# Greasy Ridge, Acidic Rim: How a Nanobody Meets a Methyltransferase

## The site and the starting design

The target is the methylated-DNA--protein-cysteine methyltransferase from Baetidae, a member of a family that repairs alkylated DNA. The binder is a nanobody, numbered here sequentially along its chain. Every structure and every binding outcome below was computed, not measured.

The site poses a mixed chemical problem. Target residues I11, V12, L21, L54 and P36 offer greasy surface, while E23, D35, E37 and D55 set negative charges around it. A binder must cover the first without stranding the second.

Target sequence: MKKCANKLSQIVVTSPIGNILVEFCTFGLHSVNQDPEINDRNFQPDFRRKVEILDTSSSLKSNQHALNCVHWLDTYFHNSNALTGVSEQQLFCTIEQTTDAPFYDKVYVALLKVPFGKTVSYKELATLAGSPKATRAAGSAMANNPFQLMVPCHRVLPSPSTSGKQRVGNYSSGKKVSVKEWLLVHEGHGLKNGHLV

Starting nanobody: QVQLVESGGGLVRPGGSLRLSCAASGSDFNRYFFGWYRQAPGKQRELVARIYSSGYTKYADSVKGRFTISRDNAKNAVYLQMNSLKPEDTAVYYCNARNWNRRGGDYWGQGTQVTVSS

Predicted structure:
């Protein structure tokens, strides 16, 4: 990730999956994360919940990075057909996009190309990132992803079993598997007993 | 990374008040959001209050209206004002800091005892 010493601003945004914590500087986003208090025991999603800023600061509500982030999130949840016209890469401050970028950044850039409704295995993702044998490192990149949803680590699944069964796998170190399942169903997948159908 | 030290706990009668303080040291205080958690004997640690650097706060239902979390960015400090204390508020209270990004770990203080008893 690119080191950035710029002053950071923070907002809290409502969403169908609960509150989203957003951090940005004058150049763009540094993090997008679901409220850490949400877990598999208390997750109560509501598709109808609006995407809007909870902060009362009028200057932050009119900030272009905040507005762009809110727009992307709203499109993802409520107008997903329009998502193909939105470039996530222009939103980020800290993701390095050069050929000499660190491996994690190459994984994140590769993952941005996996569209809404599609999935990849960890092995496929490592190949897309330019290191076909680095499956464990791709998994570590997913655990360290600072841009939940926008860098769609929920679309990364374990390799299918020999019988072809596709497990959903872990999310947030196994603490938010129900969130991953909800996101995959939102993206058009069927789900049965922790497997895509 | 950040180091946290709590203070202000003690023994108080029901209906009384206490103010807990959490002194944070280390870099980049403004990149963290802070919380107070509590753990009573034989119970799981639970969130009491959280404050974000944006100024947004949230509270456990059991403490709403009685407790107020605040932060002082100039002093690198977080506070919990506890009013109308009840015996069920008896616990060790922990200050917690977390980075805004998903991969940031939790940082915890050592805790301060609050005892509410007649």
């Amino acid at each position: 990730m690119k080191k950035c010493a710029n002053k950071l601003s923070q907002i809290v945004v409502t969403s169908p999956i609960g509150n989203i914590l957003v951090e940005f500087c004058t150049f763009g986003l540094h993090s997008v994360n679901q409220d850490p208090e949400i877990n598999d025991r208390n997750f109560q999603p509501d598709f109808r919940r609006k995407v809007e800023i909870l902060d009362t600061s009028s200057s932050l509500k009119s900030n272009q990075h905040a507005l762009n982030c809110v727009h992307w999130l709203d499109t993802y949840f409520h107008n997903s057909n329009a998502l193909t016209g939105v470039s996530e890469q222009q939103l980020f401050c800290t993701i390095e996009q050069t050929t000499d970028a660190p491996f994690y950044d190459k994984v994140y850039v590769a993952l941005l190309k996996v569209p809404f409704g599609k999935t990849v295995s960890y092995k496929e993702l490592a190949t897309l990132a330019g290191s076909p044998k680095a499956t464990r490192a791709a998994g570590s990149a997913m655990a360290n992803n600072p841009f939940q949803l926008m860098v769609p680590c929920h679309r990364v699944l374990p390799s299918p079993s020999t019988s072809g069964k596709q497990r959903v796998g872990n999310y947030s170190s196994g603490k938010k598997v129900s969130v991953k399942e909800w996101l995959l169903v939102h993206e058009g997948h069927g789900l049965k007993n922790g497997h895509l159908v | 990374q950040v180091q946290l030290v709590e203070s202000g706990g003690g023994l108080v009668r029901p209906g009384g008040s206490l103010r807990l303080s959490c002194a944070a040291s280390g870099s980049d205080f403004n990149r963290y959001f802070f919380g107070w958690y509590r753990q009573a004997p034989g119970k799981q640690r639970e969130l009491v209050a959280r404050i974000y650097s944006s100024g947004y706060t949230k509270y456990a239902d059991s403490v709403k209206g009685r407790f107020t979390i605040s932060r002082d960015n100039a002093k690198n400090a977080v506070y919990l004002q506890m009013n109308s204390l009840k015996p069920e508020d008896t616990a060790v209270y922990y200050c917690n800091a977390r980075n805004w990004n998903r991969r940031g770990g939790d940082y915890w203080g050592q805790g301060t005892q609050v005892t509410v008893s007649s």

In the starting model, the binder's W100, Y52, F33 and Y56 covered the greasy surface, and R31, R50 and K58 paired with target acids. Each design below altered the parent, meaning the best design so far. A design predicted to bind better became the new parent; otherwise the parent stayed.

## The rim: CDR2, CDR1 and the end of CDR3

The first mutation was Y56D, in CDR2. Y56 rested against the target's V12 and L54. The Y56D variant was predicted to show much weaker binding than the parent, which was kept. No reliable placement emerged for D56. A likely reason is that a small, charged side chain is a poor partner for two greasy residues.

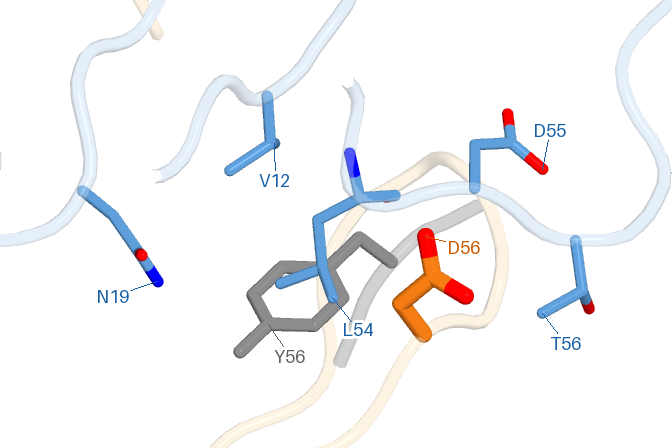
The Y56D mutation, with the old side chain in gray, the new one in orange and target residues including V12, L54 and D55 in blue. Each close-up shows one of several predicted models, with close polar atoms joined by dashes; the text goes by what most predictions agree on, which may be fewer bonds.

Next came N30D, in CDR1, where N30 sat at the margin with only slight contact to the target's Q10. The N30D variant, set against the parent, was predicted to be an equivalent binder of the target, so the parent stayed. D30 made the same slight contact. A residue so far out probably has little influence either way.

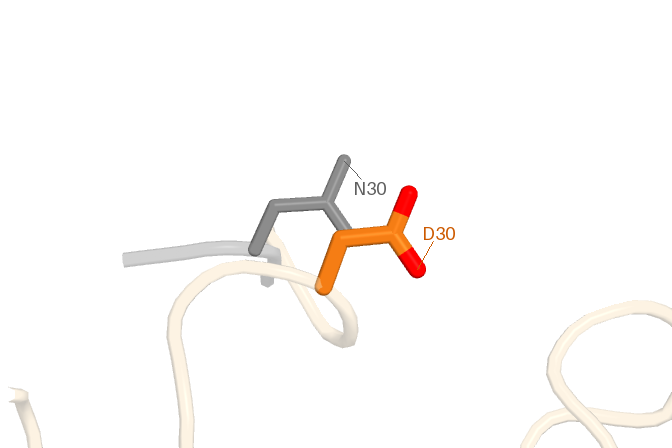
The N30D mutation in CDR1, with no target residue close enough to be drawn.

R102Y changed CDR3. R102 lay against the target's N33 and hydrogen-bonded to S172. So, the R102Y variant versus the parent: the variant was predicted to bind far weaker, and the parent stayed. Y102 could not be placed with confidence, so the contacts don't explain the result. Perhaps a broad aromatic ring simply did not suit this spot.

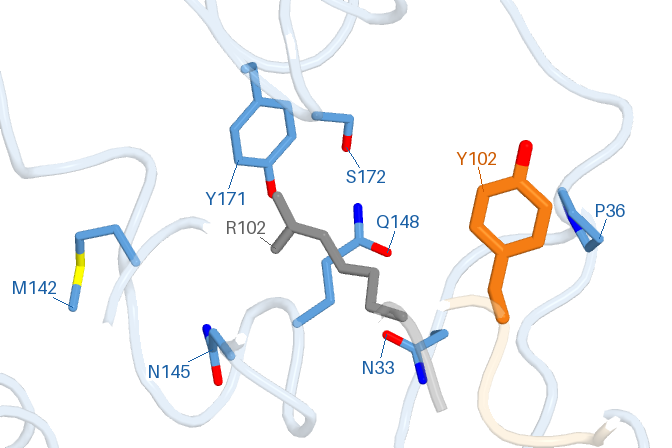
The R102Y mutation in CDR3, near target residues N33, Q148 and S172.

R31I returned to CDR1, where R31 formed a salt bridge with the target's E23. Carrying R31I, the binder was expected to bind the target far less readily, and the parent was retained. The model gave no trustworthy position for I31. Isoleucine has no charge to offer, so E23 probably lost its partner.

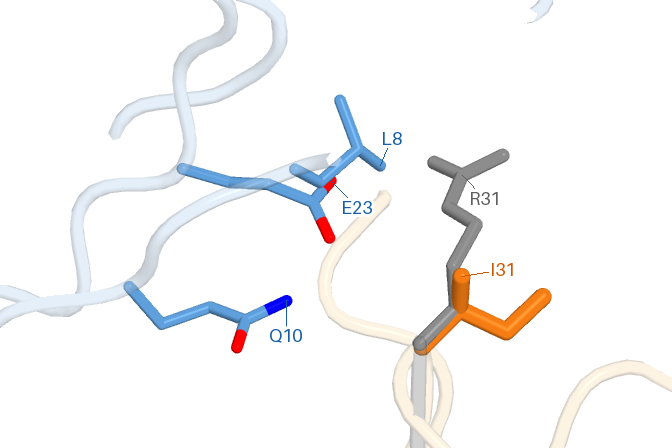
The R31I mutation laid onto the parent's pose, near target residues L8, Q10 and E23.

## The center and its arginine neighbors

Y52V + W100T altered two aromatic residues at once. Y52, in CDR2, covered the target's V12 and L21; W100, in CDR3, spread over Q10, I11, L21 and E23. By prediction, Y52V + W100T appeared to compromise binding severely, and the parent stayed. Neither new residue settled into a dependable pose. Both replacements are smaller and lack a ring, so the greasy surface was probably left undercovered, though the pair cannot be separated.

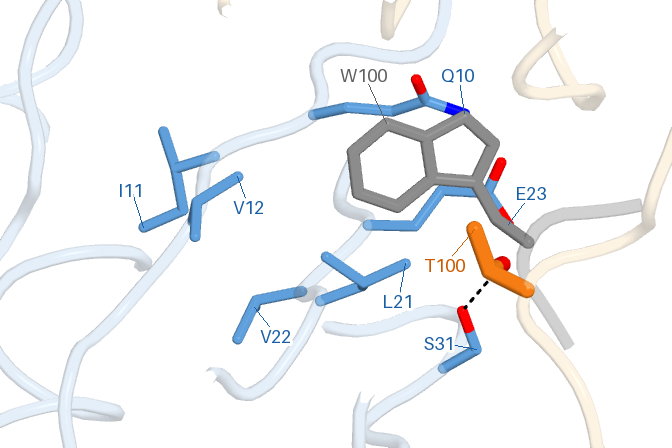
The W100T mutation from the Y52V + W100T design, near target residues Q10, I11, L21 and E23.

R50K + R98L came next. R50, in CDR2, lay along the target's E37 and formed a salt bridge with it, while R98, in CDR3, rested on P36. The predicted outcome of R50K + R98L was a large loss of binding to the target, and the parent was kept. The new side chains had no clear placement. Lysine preserves the charge at 50, but leucine removes one at 98, close to an acidic stretch. That may have mattered, though the design does not show which mutation did the harm.

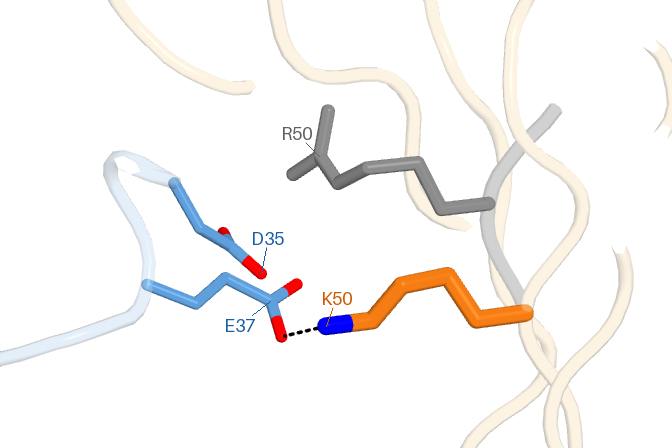
The R50K mutation from the R50K + R98L design, near target residues D35 and E37.

R102L + R103W altered neighboring CDR3 residues. R102 touched N33 and hydrogen-bonded to S172; R103 sat against N144. The R102L + R103W variant was predicted to show much weaker binding than the parent, so nothing was carried forward. Neither residue could be positioned reliably. One plausible reason is that the pair set greasy bulk beside two polar asparagines, but the shares of each mutation are unknown.

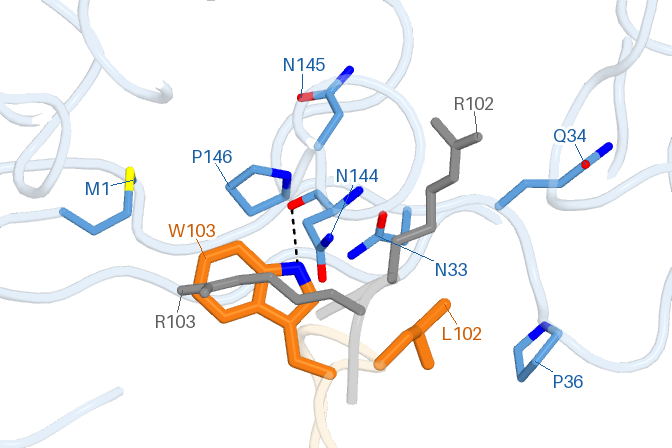
The R102L + R103W mutations in CDR3, near target residues N33, N144 and P146.

## CDR2 and CDR3 in combination

Y56L + R102P revisited two positions together. Y56 still covered V12 and L54, and R102 still touched N33 and bonded to S172. The Y56L + R102P variant, set against the parent, was predicted to be a stronger binder of the target, and it became the new parent. L56 kept both greasy contacts. P102 kept N33 but gave up the S172 bond, while the binder's N101 now touched the target's S31. Leucine's greasy character probably suits V12 and L54, but the gain belongs to the pair.

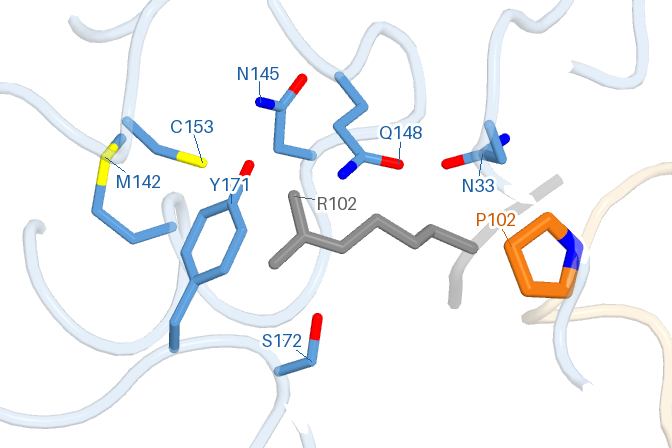
The R102P mutation from the Y56L + R102P design, near target residues N33, Q148 and S172.

Y52G + R98T was built on that parent. Y52 covered V12 and L21, and R98 now formed a salt bridge with the target's E37 as well as resting on P36. So, the Y52G + R98T variant versus the parent: the variant was predicted to bind far weaker, and the parent held. No confident contacts could be assigned to either replacement. Glycine has no side chain to cover grease and threonine no charge for E37; either loss, or both, could be responsible.

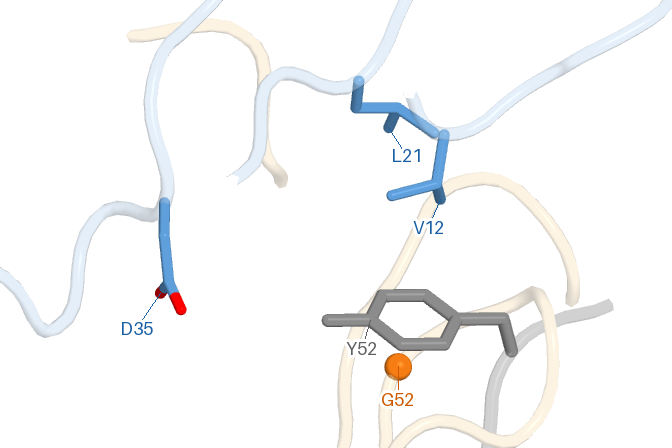
The Y52G mutation from the Y52G + R98T design, near target residues V12, L21 and D35.

F33W + S53L joined CDR1 and CDR2. F33 nestled against the target's L21 and P36, and S53 hydrogen-bonded to Q10. With F33W + S53L in place, the binder was expected to bind the target far less readily, so the parent stayed. The new residues had no settled pose. Both are larger than those they replaced, and crowding is a reasonable guess, but the design cannot say at which position.

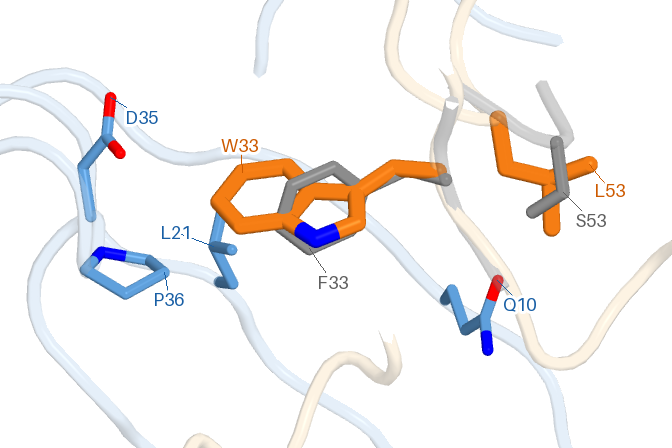
The F33W + S53L mutations, near target residues Q10, L21, D35 and P36.

## Position 100, at the heart of CDR3

W100F changed the central residue by itself. W100 reached Q10, I11, V12, L21 and E23, with a hydrogen bond to Q10. By prediction, W100F appeared to boost binding, and it became the new parent. F100 lost the side chain's hydrogen bond and the I11 contact but gained V22, while R31's backbone now hydrogen-bonded to Q10. The smaller ring probably fits this surface better while staying aromatic.

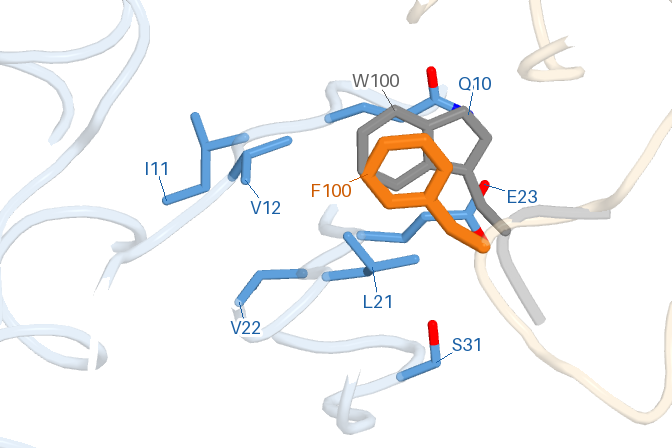
The W100F mutation in CDR3, near target residues Q10, V12, L21, V22 and E23.

F100L tested the same spot, where F100 covered Q10, V12, L21, V22 and E23. The predicted outcome of F100L was a large loss of binding to the target, leaving the parent unchanged. L100 had no dependable placement. Leucine is greasy too, so the flat aromatic ring itself probably matters here.

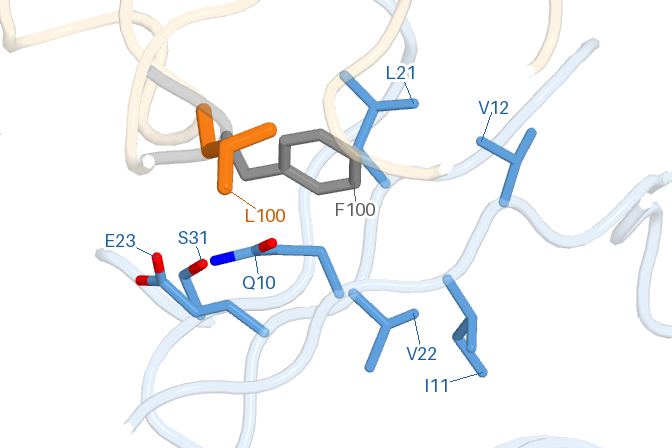
The F100L mutation in CDR3, near target residues Q10, V12, L21, V22 and E23.

## Around the center: CDR2 and CDR3

L56T + R98T paired a CDR2 mutation with one in CDR3. L56 covered V12 and L54; R98 rested on P36 and held its salt bridge with E37. The L56T + R98T variant was predicted to show much weaker binding than the parent, which was retained. T56 kept L54 but lost V12, and T98 only grazed P36, with no salt bridge. The binder's S54 gained D55, but Y37 lost contact with E37, F100 lost V22, and R31's backbone bond to Q10 disappeared. Reduced greasy cover and a missing charge both fit the result, without saying which weighed more.

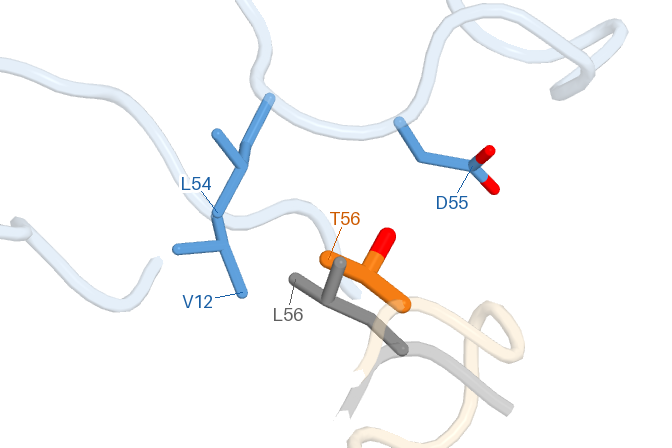
The L56T mutation from the L56T + R98T design, near target residues V12, L54 and D55.

N99S + F100K stayed within CDR3. N99 had only a faint contact with the target's E23, while F100 covered the central patch. The N99S + F100K variant, set against the parent, was predicted to be a far weaker binder of the target, so the parent stayed. Neither new residue was placed convincingly. Lysine could in principle attract E23, but it brings a charge to greasy V12, L21 and V22, which is the likelier problem.

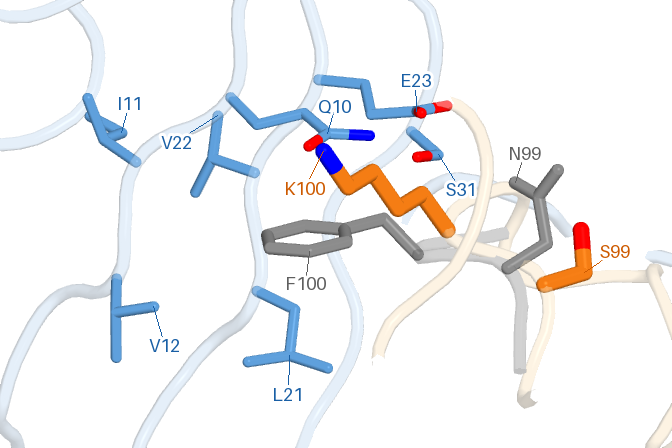
The N99S + F100K mutations laid onto the parent's pose, near target residues Q10, V12, L21, V22 and E23.

R98F + F100W put an aromatic residue at 98 and restored tryptophan at 100. R98 contacted P36 and paired with E37; F100 covered its usual five residues. So, the R98F + F100W variant versus the parent: the variant was predicted to bind far weaker, and the parent remained. The model found no clear pose for either. Phenylalanine might lie against P36, but it cannot answer E37's charge, which may explain part of the loss.

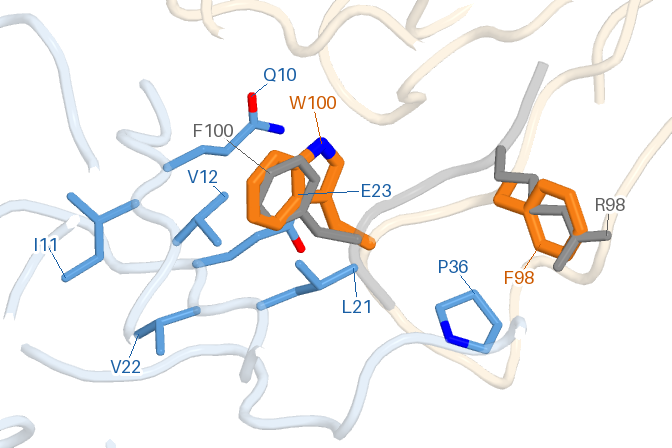
The R98F + F100W mutations in CDR3, near target residues L21, V22, E23 and P36.

## Charges in CDR1 and CDR2

R31K + L56K added lysine at two places. R31 touched L8, paired with E23 and hydrogen-bonded to Q10 through its backbone; L56 covered V12 and L54. Bearing R31K + L56K, the binder was expected to bind the target far less readily, and the parent was kept. K31 retained only the backbone bond. K56 kept L54 and reached D55 but lost V12. Probably, a positive charge alone could not replace arginine's salt bridge or leucine's greasy cover, though the two effects are tangled.

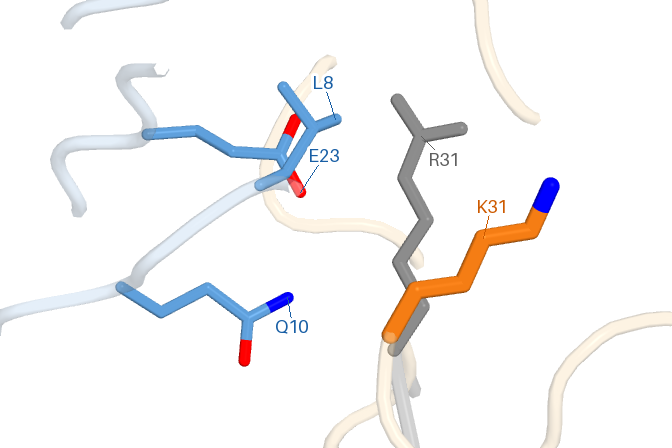
The R31K mutation from the R31K + L56K design, near target residues L8, Q10 and E23.

S53P + K58D altered two CDR2 residues. S53 hydrogen-bonded to Q10, and K58 had only a light touch on N19 and D35. By prediction, S53P + K58D appeared to boost binding greatly, and it became the new parent. Yet P53 merely brushed Q10, and D58 had no steady contact. R31's backbone bond to Q10 and R50's salt bridge with E37 were lost, while the binder's L47 gained E37. These contacts don't explain so large a gain, and neither mutation can claim it alone.

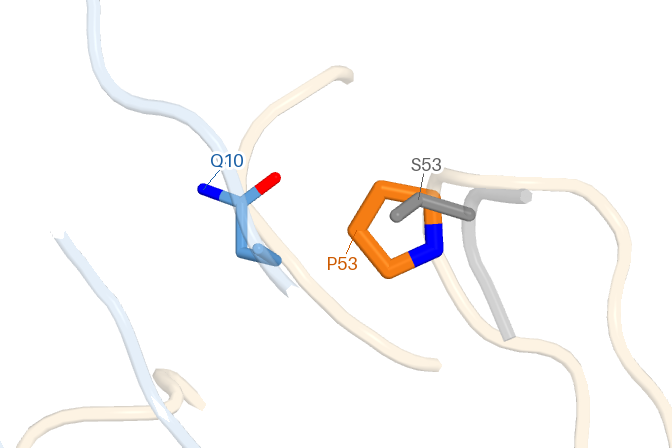
The S53P mutation from the S53P + K58D design, near target residue Q10.

## The finished interface

That last parent was the best design overall, predicted to bind far better than the starting nanobody. It carried S53P, Y56L, K58D, W100F and R102P.

Final nanobody: QVQLVESGGGLVRPGGSLRLSCAASGSDFNRYFFGWYRQAPGKQRELVARIYPSGLTDYADSVKGRFTISRDNAKNAVYLQMNSLKPEDTAVYYCNARNFNPRGGDYWGQGTQVTVSS

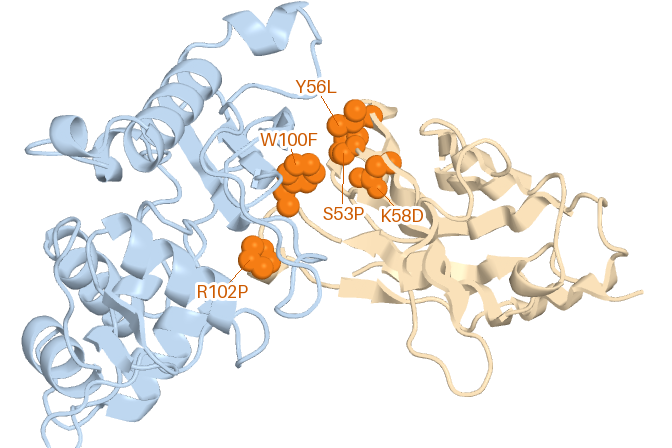
The whole final complex, with the target in pale blue, the binder in pale orange and the side chains changed from the start shown as orange spheres.

## What this target wants from a binder

The predictions favor an aromatic residue at the center. At 100, phenylalanine was preferred to tryptophan, and leucine alone was heavily penalized. Around it, Y52 and F33 cover L21 with help from V12 and P36; their replacements fared badly, but always alongside another mutation. Position 56 favors greasy leucine against V12 and L54, and aspartate there was clearly disfavored.

The acidic rim favors arginine. R31 faces E23, R98 faces E37, and in the final model R50 pairs with D35. Removing the charge at 31 was costly by itself; the evidence at 50 and 98 comes only from paired mutations. Lysine at 31 or 50 did no better in its pairings, so positive charge alone may not be enough.

Proline is acceptable at 102 and 53 in the combinations tried, even where a hydrogen bond was lost, while tyrosine at 102 is best avoided. Aspartate at 58 also belonged to a favored pair, for reasons the contacts leave open. On balance, the predictions favor keeping the central ring, preserving greasy cover at its side and holding arginines at the rim. They also favor avoiding charge at 56 and, on the evidence of one paired design, at the center.